# Nanobody substitutions against a Fido domain-containing protein

Target, an archaeal Fido domain-containing protein: MLKKYGGWLGFERGIIVFKSILTEAKAAKGIYRKAAILLRGIGTRRIFKDGNHRTAQALTETFLEMNNMQMKIQDSKEIIKFIKGILHHDIDEIEEWLKHGTTKRSNESFS

Starting nanobody binder, numbered sequentially along its chain: QVQLQESGGGLVQPGGSLRLSCAASGTILSYYVMGWYRQAPGKERELVASILIGDVTMYAESVEGRFTISRDNVKNTLYLQMNSLKPEDTAMYYCRDFFRDSWGQGTQVTVSS

This is the structural model for those sequences.
């Protein structure tokens, strides 16, 4: 009998990890930076039995909406695609993507 | 397919209270992000309350201190307790399962003197 192993943290550990991510986000300066910490933290950890990527999207959207902001990209398929590759991005790139829909910083130029 | 059914809306005077319910089938509410939205005529749908893993809650500024979101995992039901209601709370209220991107049909709340 093959048991499918998803790497889920379990309910109690998942709660502890989630609250740790919230503490990290609380310490950060700026709403979009807090959102970037939430997106990466939830998107990379197995807090839930399944659906961790969609949950990362939902939590980040909810956080931004409660603060009268939103993601630049609103297509769920595009958002999930970004979350699936989120380990390839640092927090500055994720913040830029949330704000402007690109990981290239708008003031990064050699002119 | 997740089925969400809202109830508990109605006509109420300013300062009154209502408790909205959202019965869910096909999902386990304790592990997912759920929320209440409202939409007044001619306005965009807005999120007013959400509940996350471990019963962490978030509220829009306009309802904080007046509204309380909760859930009953045994009954698989999401609640919104609305106190100190104001005419500007008049709207169609919807529950949402963020994970499956599912919505209920809505329940009307009307606050008028």
């Amino acid at each position: 009998m093959l048991k499918k192993y998803g790497g889920w943290l379990g309910f109690e550990r998942g709660i502890i990890v989630f609250k740790s991510i919230l503490t990290e986000a609380k310490a950060a300066k700026g709403i979009y930076r807090k959102a970037a910490i939430l997106l990466r933290g939830i998107g990379t950890r197995r807090i839930f039995k399944d659906g961790n990527h969609r949950t990362a999207q939902a939590l980040t959207e909810t956080f931004l909406e409660m603060n009268n902001m939103q993601m630049k990209i609103q297509d769920s398929k595009e958002i999930i695609k970004f979350i699936k590759g989120i380990l390839h991005h640092d927090i500055d790139e994720i913040e830029e993507w949330l704000k402007h829909g690109t990981t290239k910083r708008s003031n990064e130029s050699f002119s | 397919q997740v089925q969400l059914q809202e109830s508990g809306g109605g006509l109420v005077q300013p300062g009154g209270s209502l408790r909205l319910s959202c019965a869910a089938s096909g999902t386990i509410l304790s592990y997912y992000v759920m929320g209440w939205y409202r939409q007044a005529p001619g306005k965009e749908r807005e999120l007013v309350a959400s509940i996350l893993i471990g019963d962490v809650t978030m509220y829009a500024e306009s309802v904080e201190g007046r509204f309380t979101i909760s859930r009953d995992n045994v009954k698989n039901t999401l609640y919104l307790q609305m106190n100190s209601l104001k005419p500007e709370d008049t709207a169609m209220y919807y529950c949402r399962d963020f994970f499956r991107d599912s919505w209920g049909q809505g329940t009307q709340v009307t606050v008028s003197s």

All structures and binding effects here are predicted by computation, not measured in a laboratory.

## Step 1: tyrosine in place of Leu52

What does an aromatic ring do in the binder's CDR2 loop?

Prediction: The variant is expected to be a much stronger binder. Tyr52 keeps leucine's contacts with target Phe18 and Leu59 and adds a hydrogen bond to Thr62. A ring with a polar tip probably suits this oily patch bordered by a hydroxyl. The variant becomes the parent sequence, the best design so far, against which new substitutions are judged.

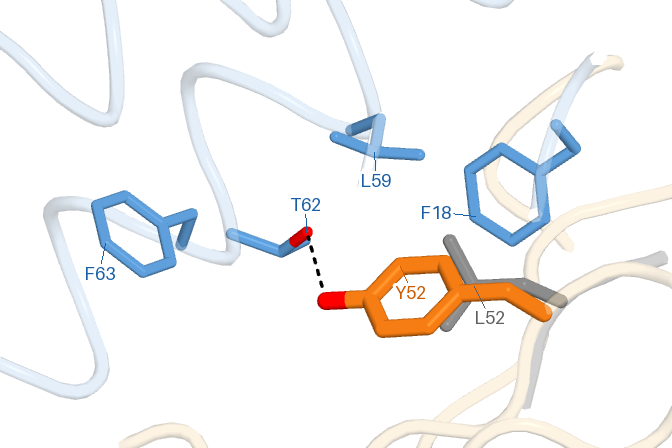
Tyrosine (orange) in place of Leu52 (gray), with target Phe18, Leu59 and Thr62 (blue). These views use one predicted model apiece and draw its polar contacts as dashes; the text goes by what most predictions agree on, which may be fewer bonds.

## Step 2: phenylalanine in place of Tyr31 and Tyr52, arginine in place of Phe99

How does changing an aromatic residue in each CDR affect binding?

Prediction: A much weaker binder is expected, with no reliable pose. Phe52 cannot hydrogen-bond to target Thr62, and Arg99 brings positive charge to a position that lay against target Arg54. Either could hurt, as could altering Tyr31, which touched target Phe11 and Phe48.

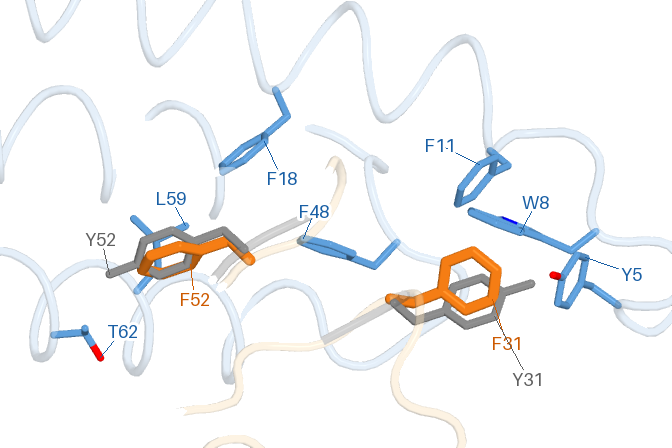
Phenylalanines at 31 and 52, with target Phe11, Phe18, Phe48 and Thr62.

## Step 3: leucine in place of Tyr31, glutamine in place of Tyr52, valine in place of Met58

What follows from smaller side chains in CDR1 and CDR2?

Prediction: This should be a far weaker binder, and it finds no dependable placement. Two rings disappear, and valine may be too short to reach target Phe63 and Met66 as Met58 did. The individual effects cannot be separated.

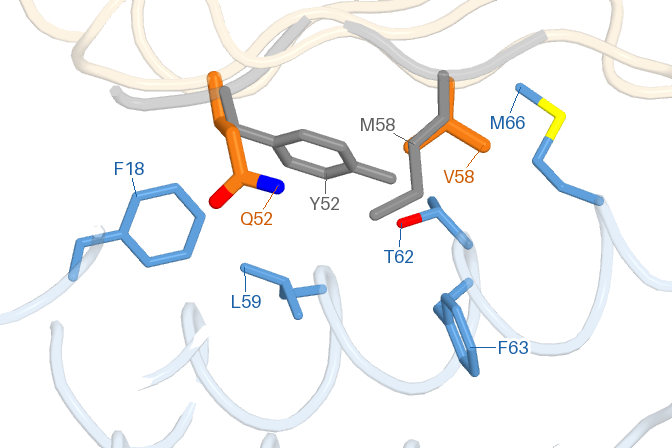
Gln52 and Val58 laid onto the parent's pose, with target Phe18, Phe63 and Met66.

## Step 4: lysine in place of Ile28, leucine in place of Tyr32 and Tyr52

What happens when two CDR1 substitutions accompany a return to Leu52?

Prediction: The result is expected to be a much weaker binder, its pose uncertain. Leucine gives up the hydrogen bond to target Thr62, yet the starting design docked with Leu52. The CDR1 substitutions may therefore contribute, although neither original residue touched the target consistently.

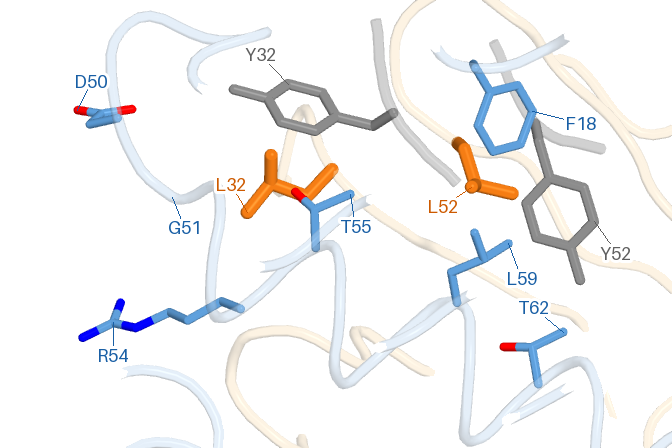
Leu32 and Leu52, with target Phe18, Thr55, Leu59 and Thr62.

## Step 5: isoleucine in place of Val56, glycine in place of Phe99

How does adding a carbon in CDR2 combine with removing a CDR3 side chain?

Prediction: Expected binding is about the same, so the parent sequence stays. Like valine, Ile56 rests on target Phe18, Lys19 and Leu22. Gly99 loses the contact with target Gly51 and the backbone hydrogen bond to Arg54, suggesting that Phe99 is dispensable unless isoleucine compensates.

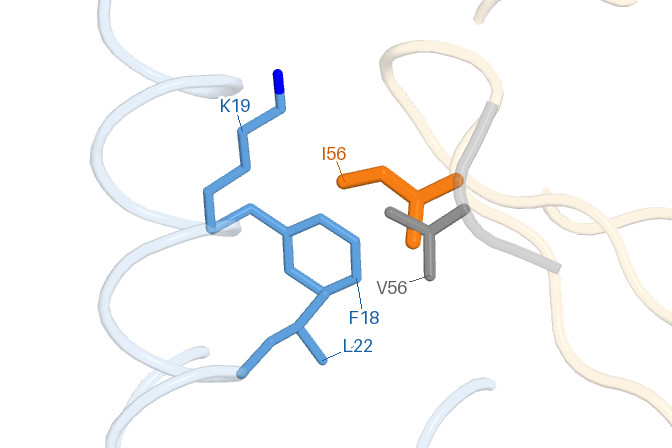
Isoleucine in place of Val56, with target Phe18, Lys19 and Leu22.

## Step 6: arginine in place of Phe98, valine in place of Phe99

What comes of replacing two neighboring rings in CDR3?

Prediction: The pair is expected to make a stronger binder and enters the parent sequence. Phe98 lay against target Ala58 and Thr62. Arg98 keeps Ala58, forms salt bridges with Glu61 and Glu65, and makes a backbone hydrogen bond to Arg54. Val99 retains its own backbone bond to Arg54 and touches Thr55.

Binder Val33 now contacts target Thr62, while Tyr52 loses its hydrogen bond there. Charge pairing is the likeliest source of the gain, though neither substitution is tested alone.

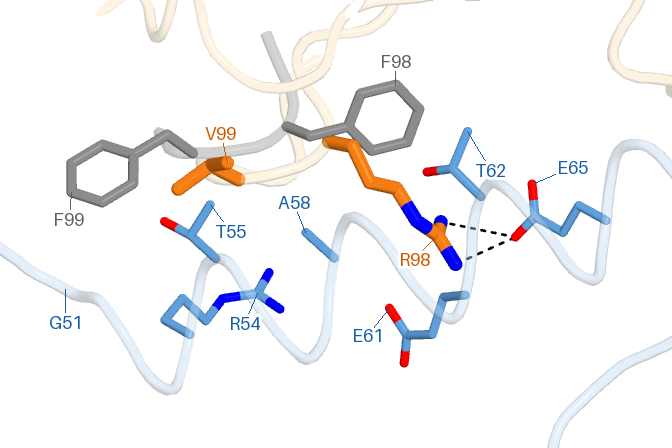
Arg98 and Val99, with target Arg54, Thr55, Glu61 and Glu65.

## Step 7: tryptophan in place of Val56

What does the largest side chain do at this CDR2 position?

Prediction: The variant is expected to be neither a stronger nor a weaker binder, and is set aside. Trp56 keeps valine's contacts with target Phe18 and Leu22 but loses Lys19, and both CDR3 backbone bonds to target Arg54 disappear. The site seems to accept bulk without a net reward here.

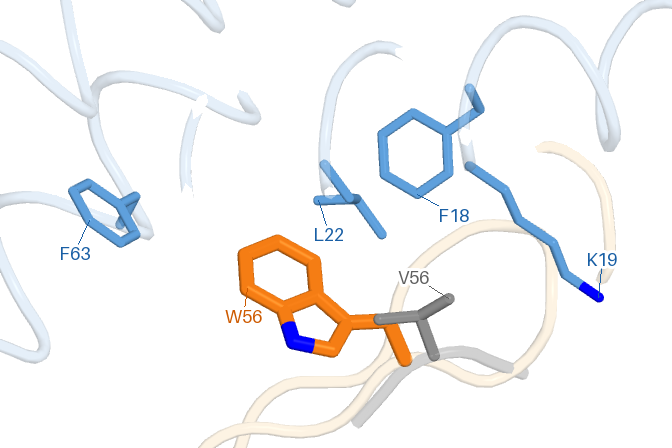
Tryptophan in place of Val56, with target Phe18, Lys19 and Leu22.

## Step 8: phenylalanine in place of Tyr31 and Tyr32, glycine in place of Ser50

What is the effect of removing three hydroxyl groups from CDR1 and CDR2?

Prediction: A far weaker binder is expected, and no convincing pose emerges. Tyr32 sat against target Phe48 and Thr55, but Tyr31 and Ser50 made little contact. These interactions do not explain so large a loss.

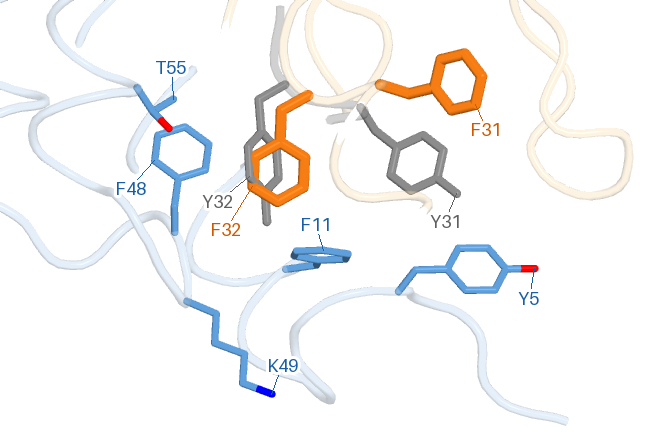
Phe31 and Phe32 laid onto the parent's pose, with target Phe48 and Thr55.

## Step 9: glutamine in place of Val33, isoleucine in place of Tyr52, glutamate in place of Tyr59

How does the binder respond to this mix in CDR1 and CDR2?

Prediction: It is expected to be a weaker binder, and its pose shifts. Val33 covered target Ala58, Leu59 and Thr62, whereas Gln33 reaches only Ala58. Binder positions 52 and 53 both lose target Phe18. Glu59 gains a backbone hydrogen bond to target Met1 and contact with Lys3, apparently too little to offset the lost hydrophobic packing.

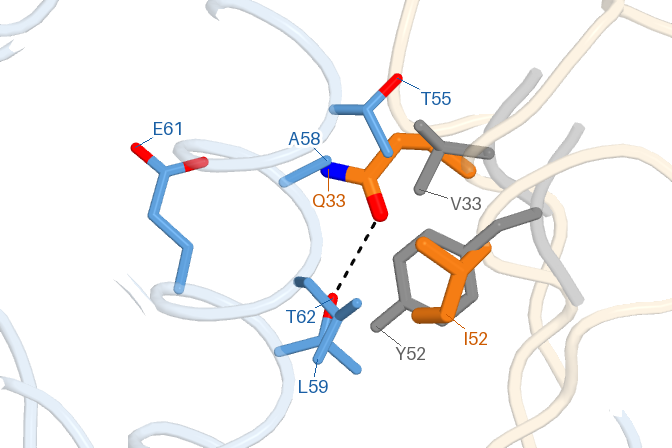
Gln33 and Ile52, with the parent laid onto the new pose, beside target Ala58, Leu59 and Thr62.

## Step 10: lysine in place of Ser50, glycine in place of Tyr59, glutamate in place of Asp101

What do these CDR2 and CDR3 substitutions do together?

Prediction: They are expected to give a much weaker binder with no settled pose. All three original residues only brush the target. A long, charged lysine may fit poorly where Ser50 approached target Thr62 and Met66, but the cause is unresolved.

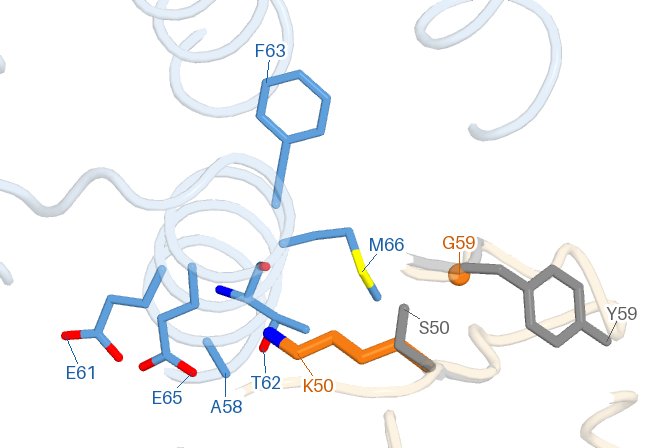
Lys50 and Gly59 laid onto the parent's pose, with target Thr62 and Met66.

## Step 11: asparagine in place of Tyr31, tryptophan in place of Tyr32, alanine in place of Val99

What follows from redistributing bulk in CDR1 while trimming CDR3?

Prediction: This variant should be a far weaker binder. Asn31 gains contact with target Phe48 and a hydrogen bond to Thr55, but Trp32 loses tyrosine's hold on both. Both CDR3 backbone bonds to target Arg54 vanish, as does Val33's contact with Thr62. Similar backbone losses were tolerated in step 7, so they probably are not the whole explanation.

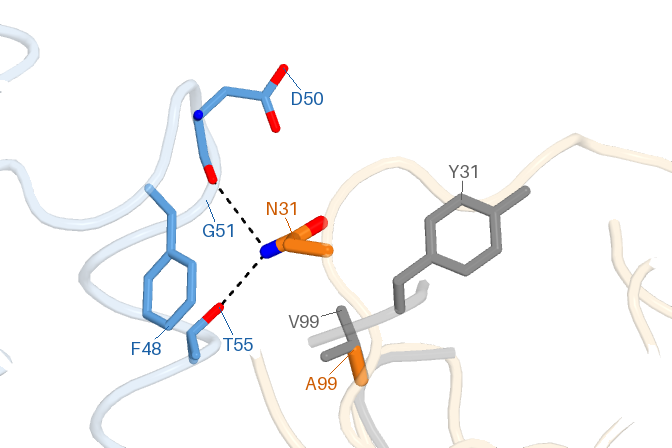
Asn31 and Ala99, with the parent laid onto the new pose, beside target Phe48 and Thr55.

## Step 12: histidine in place of Tyr32, asparagine in place of Val56, arginine in place of Tyr59

How do more polar side chains fare in CDR1 and CDR2?

Prediction: Little change in binding is expected, and the parent sequence is kept. His32 lets go of target Phe48 and Thr55, Asn56 only grazes Phe18 and Leu22, and Arg59 stays peripheral. Binder Met58 gains target Thr62, but the contacts do not fully explain why the losses are tolerated.

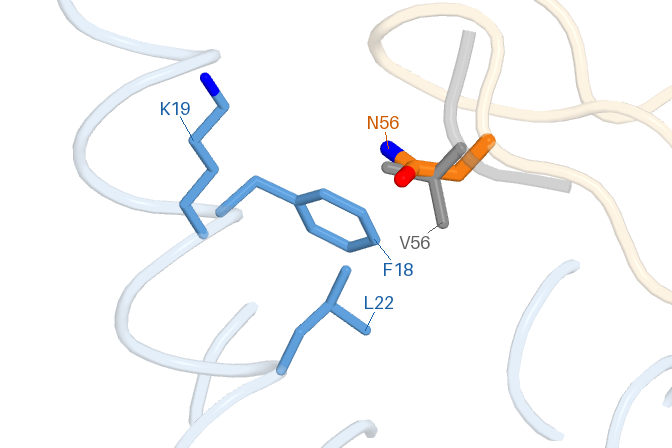
Asparagine in place of Val56, with target Phe18, Lys19 and Leu22.

## Step 13: asparagine in place of Ser30 and Tyr52, tryptophan in place of Val56

What happens when CDR2's ring moves from 52 to 56 alongside a CDR1 substitution?

Prediction: A stronger binder is expected, and all three substitutions join the parent sequence. Asn30 reaches target Phe11, which serine did not steadily touch. Asn52 gives up target Phe18 and Thr62 but keeps Leu59, while Trp56 spans Phe18, Leu22 and now Leu59. Binder Ile53 trades target Ile15 for Thr55, and Met58 gains Thr62.

Tryptophan alone made no difference in step 7. The smaller residue at 52 may give it room, though Asn30 could also contribute.

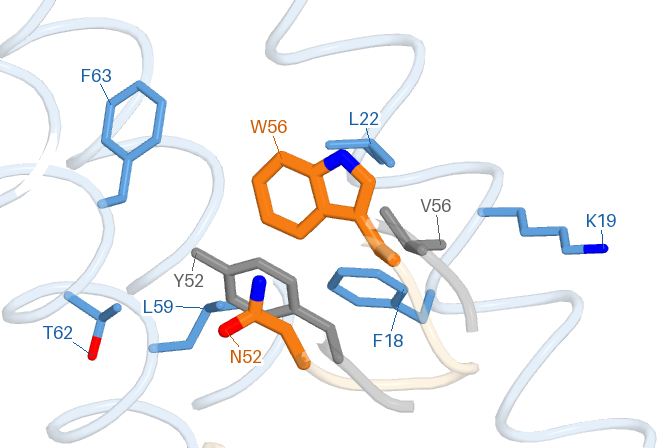
Asn52 and Trp56, with target Phe18, Leu22 and Leu59.

## Step 14: leucine in place of Arg100

What does removing this CDR3 charge do?

Prediction: Binding is expected to stay about level, and the substitution is not kept. Neither side chain touches the target steadily, which probably explains the indifference.

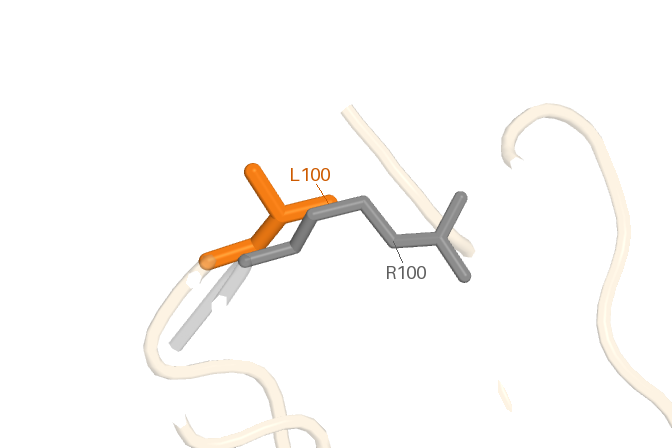
Leucine in place of Arg100, with no target residue close enough to draw.

## Step 15: leucine in place of Val33, glycine in place of Arg98, tyrosine in place of Val99

How do two larger side chains and a glycine affect CDR1 and CDR3?

Prediction: The combination is expected to be a much weaker binder, lacking a reliable pose. Glycine cannot form the salt bridges to target Glu61 and Glu65. Leu33 may also crowd the spot where valine met target Ala58, Leu59 and Thr62.

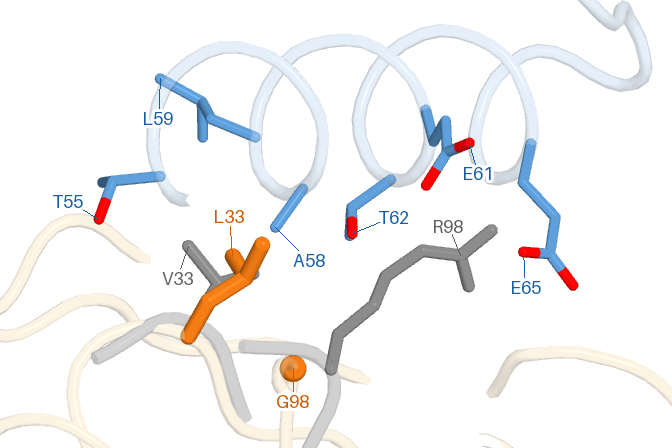
Leu33 and Gly98 laid onto the parent's pose, with target Ala58, Leu59, Glu61 and Glu65.

## Step 16: phenylalanine in place of Tyr59, glutamine in place of Val99

What results from a lost hydroxyl in CDR2 and an added amide in CDR3?

Prediction: An equally strong binder is expected, roughly speaking, so the parent sequence stands. Phe59, like tyrosine, skims target Met66. Gln99 exchanges the backbone bond to target Arg54 for a hydrogen bond to Thr55 and contact with Ala58, apparently an even trade.

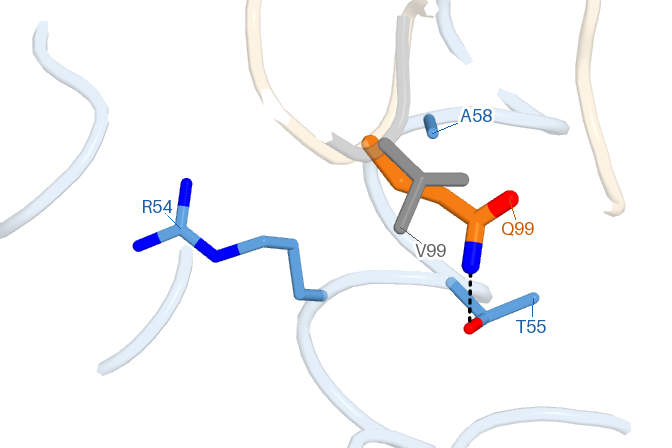
Glutamine in place of Val99, with target Arg54, Thr55 and Ala58.

## Step 17: aspartate in place of Asn52, serine in place of Arg98, threonine in place of Asp101

How does rearranging charge across CDR2 and CDR3 affect binding?

Prediction: A far weaker binder is expected, with no trustworthy pose. Serine cannot replace arginine's salt bridges to target Glu61 and Glu65, and Asp52 puts a charge where asparagine met hydrophobic target Leu59. Both are plausible causes, while Asp101 hardly touched the target.

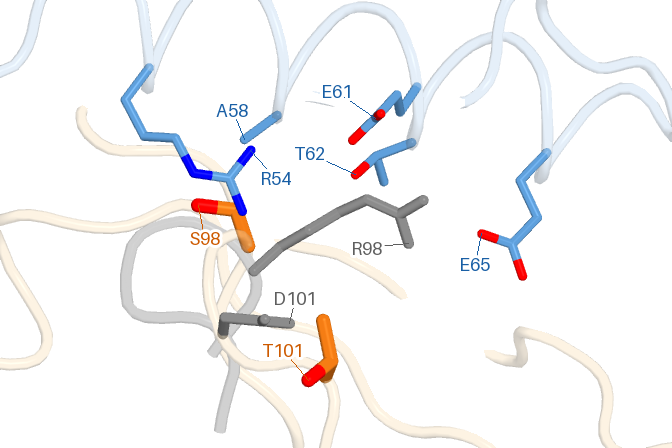
Ser98 and Thr101 laid onto the parent's pose, with target Arg54, Glu61 and Glu65.

## The resulting design

The best design comes from step 13 and is expected to be a much stronger binder than the start, with a confidently modelled interface. It carries Asn30, Asn52, Trp56, Arg98 and Val99.

Final sequence: QVQLQESGGGLVQPGGSLRLSCAASGTILNYYVMGWYRQAPGKERELVASINIGDWTMYAESVEGRFTISRDNVKNTLYLQMNSLKPEDTAMYYCRDRVRDSWGQGTQVTVSS

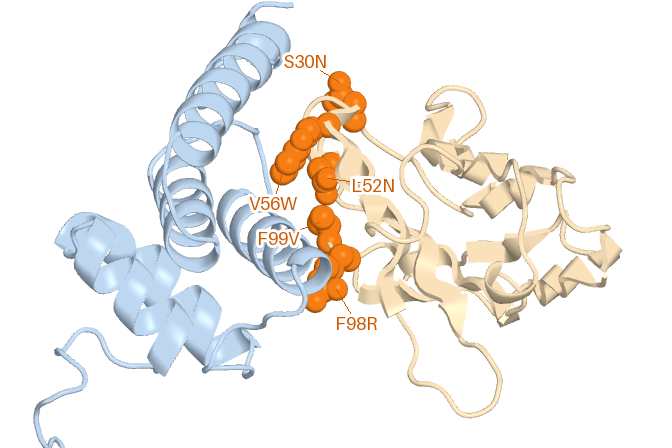
The final complex, with the target pale blue, the binder pale orange and side chains differing from the start as orange spheres.

## What this target wants from a binder

The predictions favor hydrophobic cover for the target's helical face. Binder Trp56 covers Phe18, Leu22 and Leu59, and Ile53 reaches Phe18, Ile42 and Phe48. Compact Val33 sits on Ala58, Leu59 and Thr62, and flexible Met58 on Thr62, Phe63 and Met66. Binder positions 52 and 56 seem best chosen together, with an uncharged residue at 52 and a ring at one of them.

At the acidic edge, the predictions favor binder Arg98 pairing with target Glu61 and Glu65, with framework Tyr37 also hydrogen-bonding to Glu65. Binder positions 99 and 100 appear more permissive.

Avoid removing Arg98, enlarging Val33, or replacing Ser50 or Tyr31. Every such variant is predicted to bind more weakly, although each also carries other substitutions that may share the blame.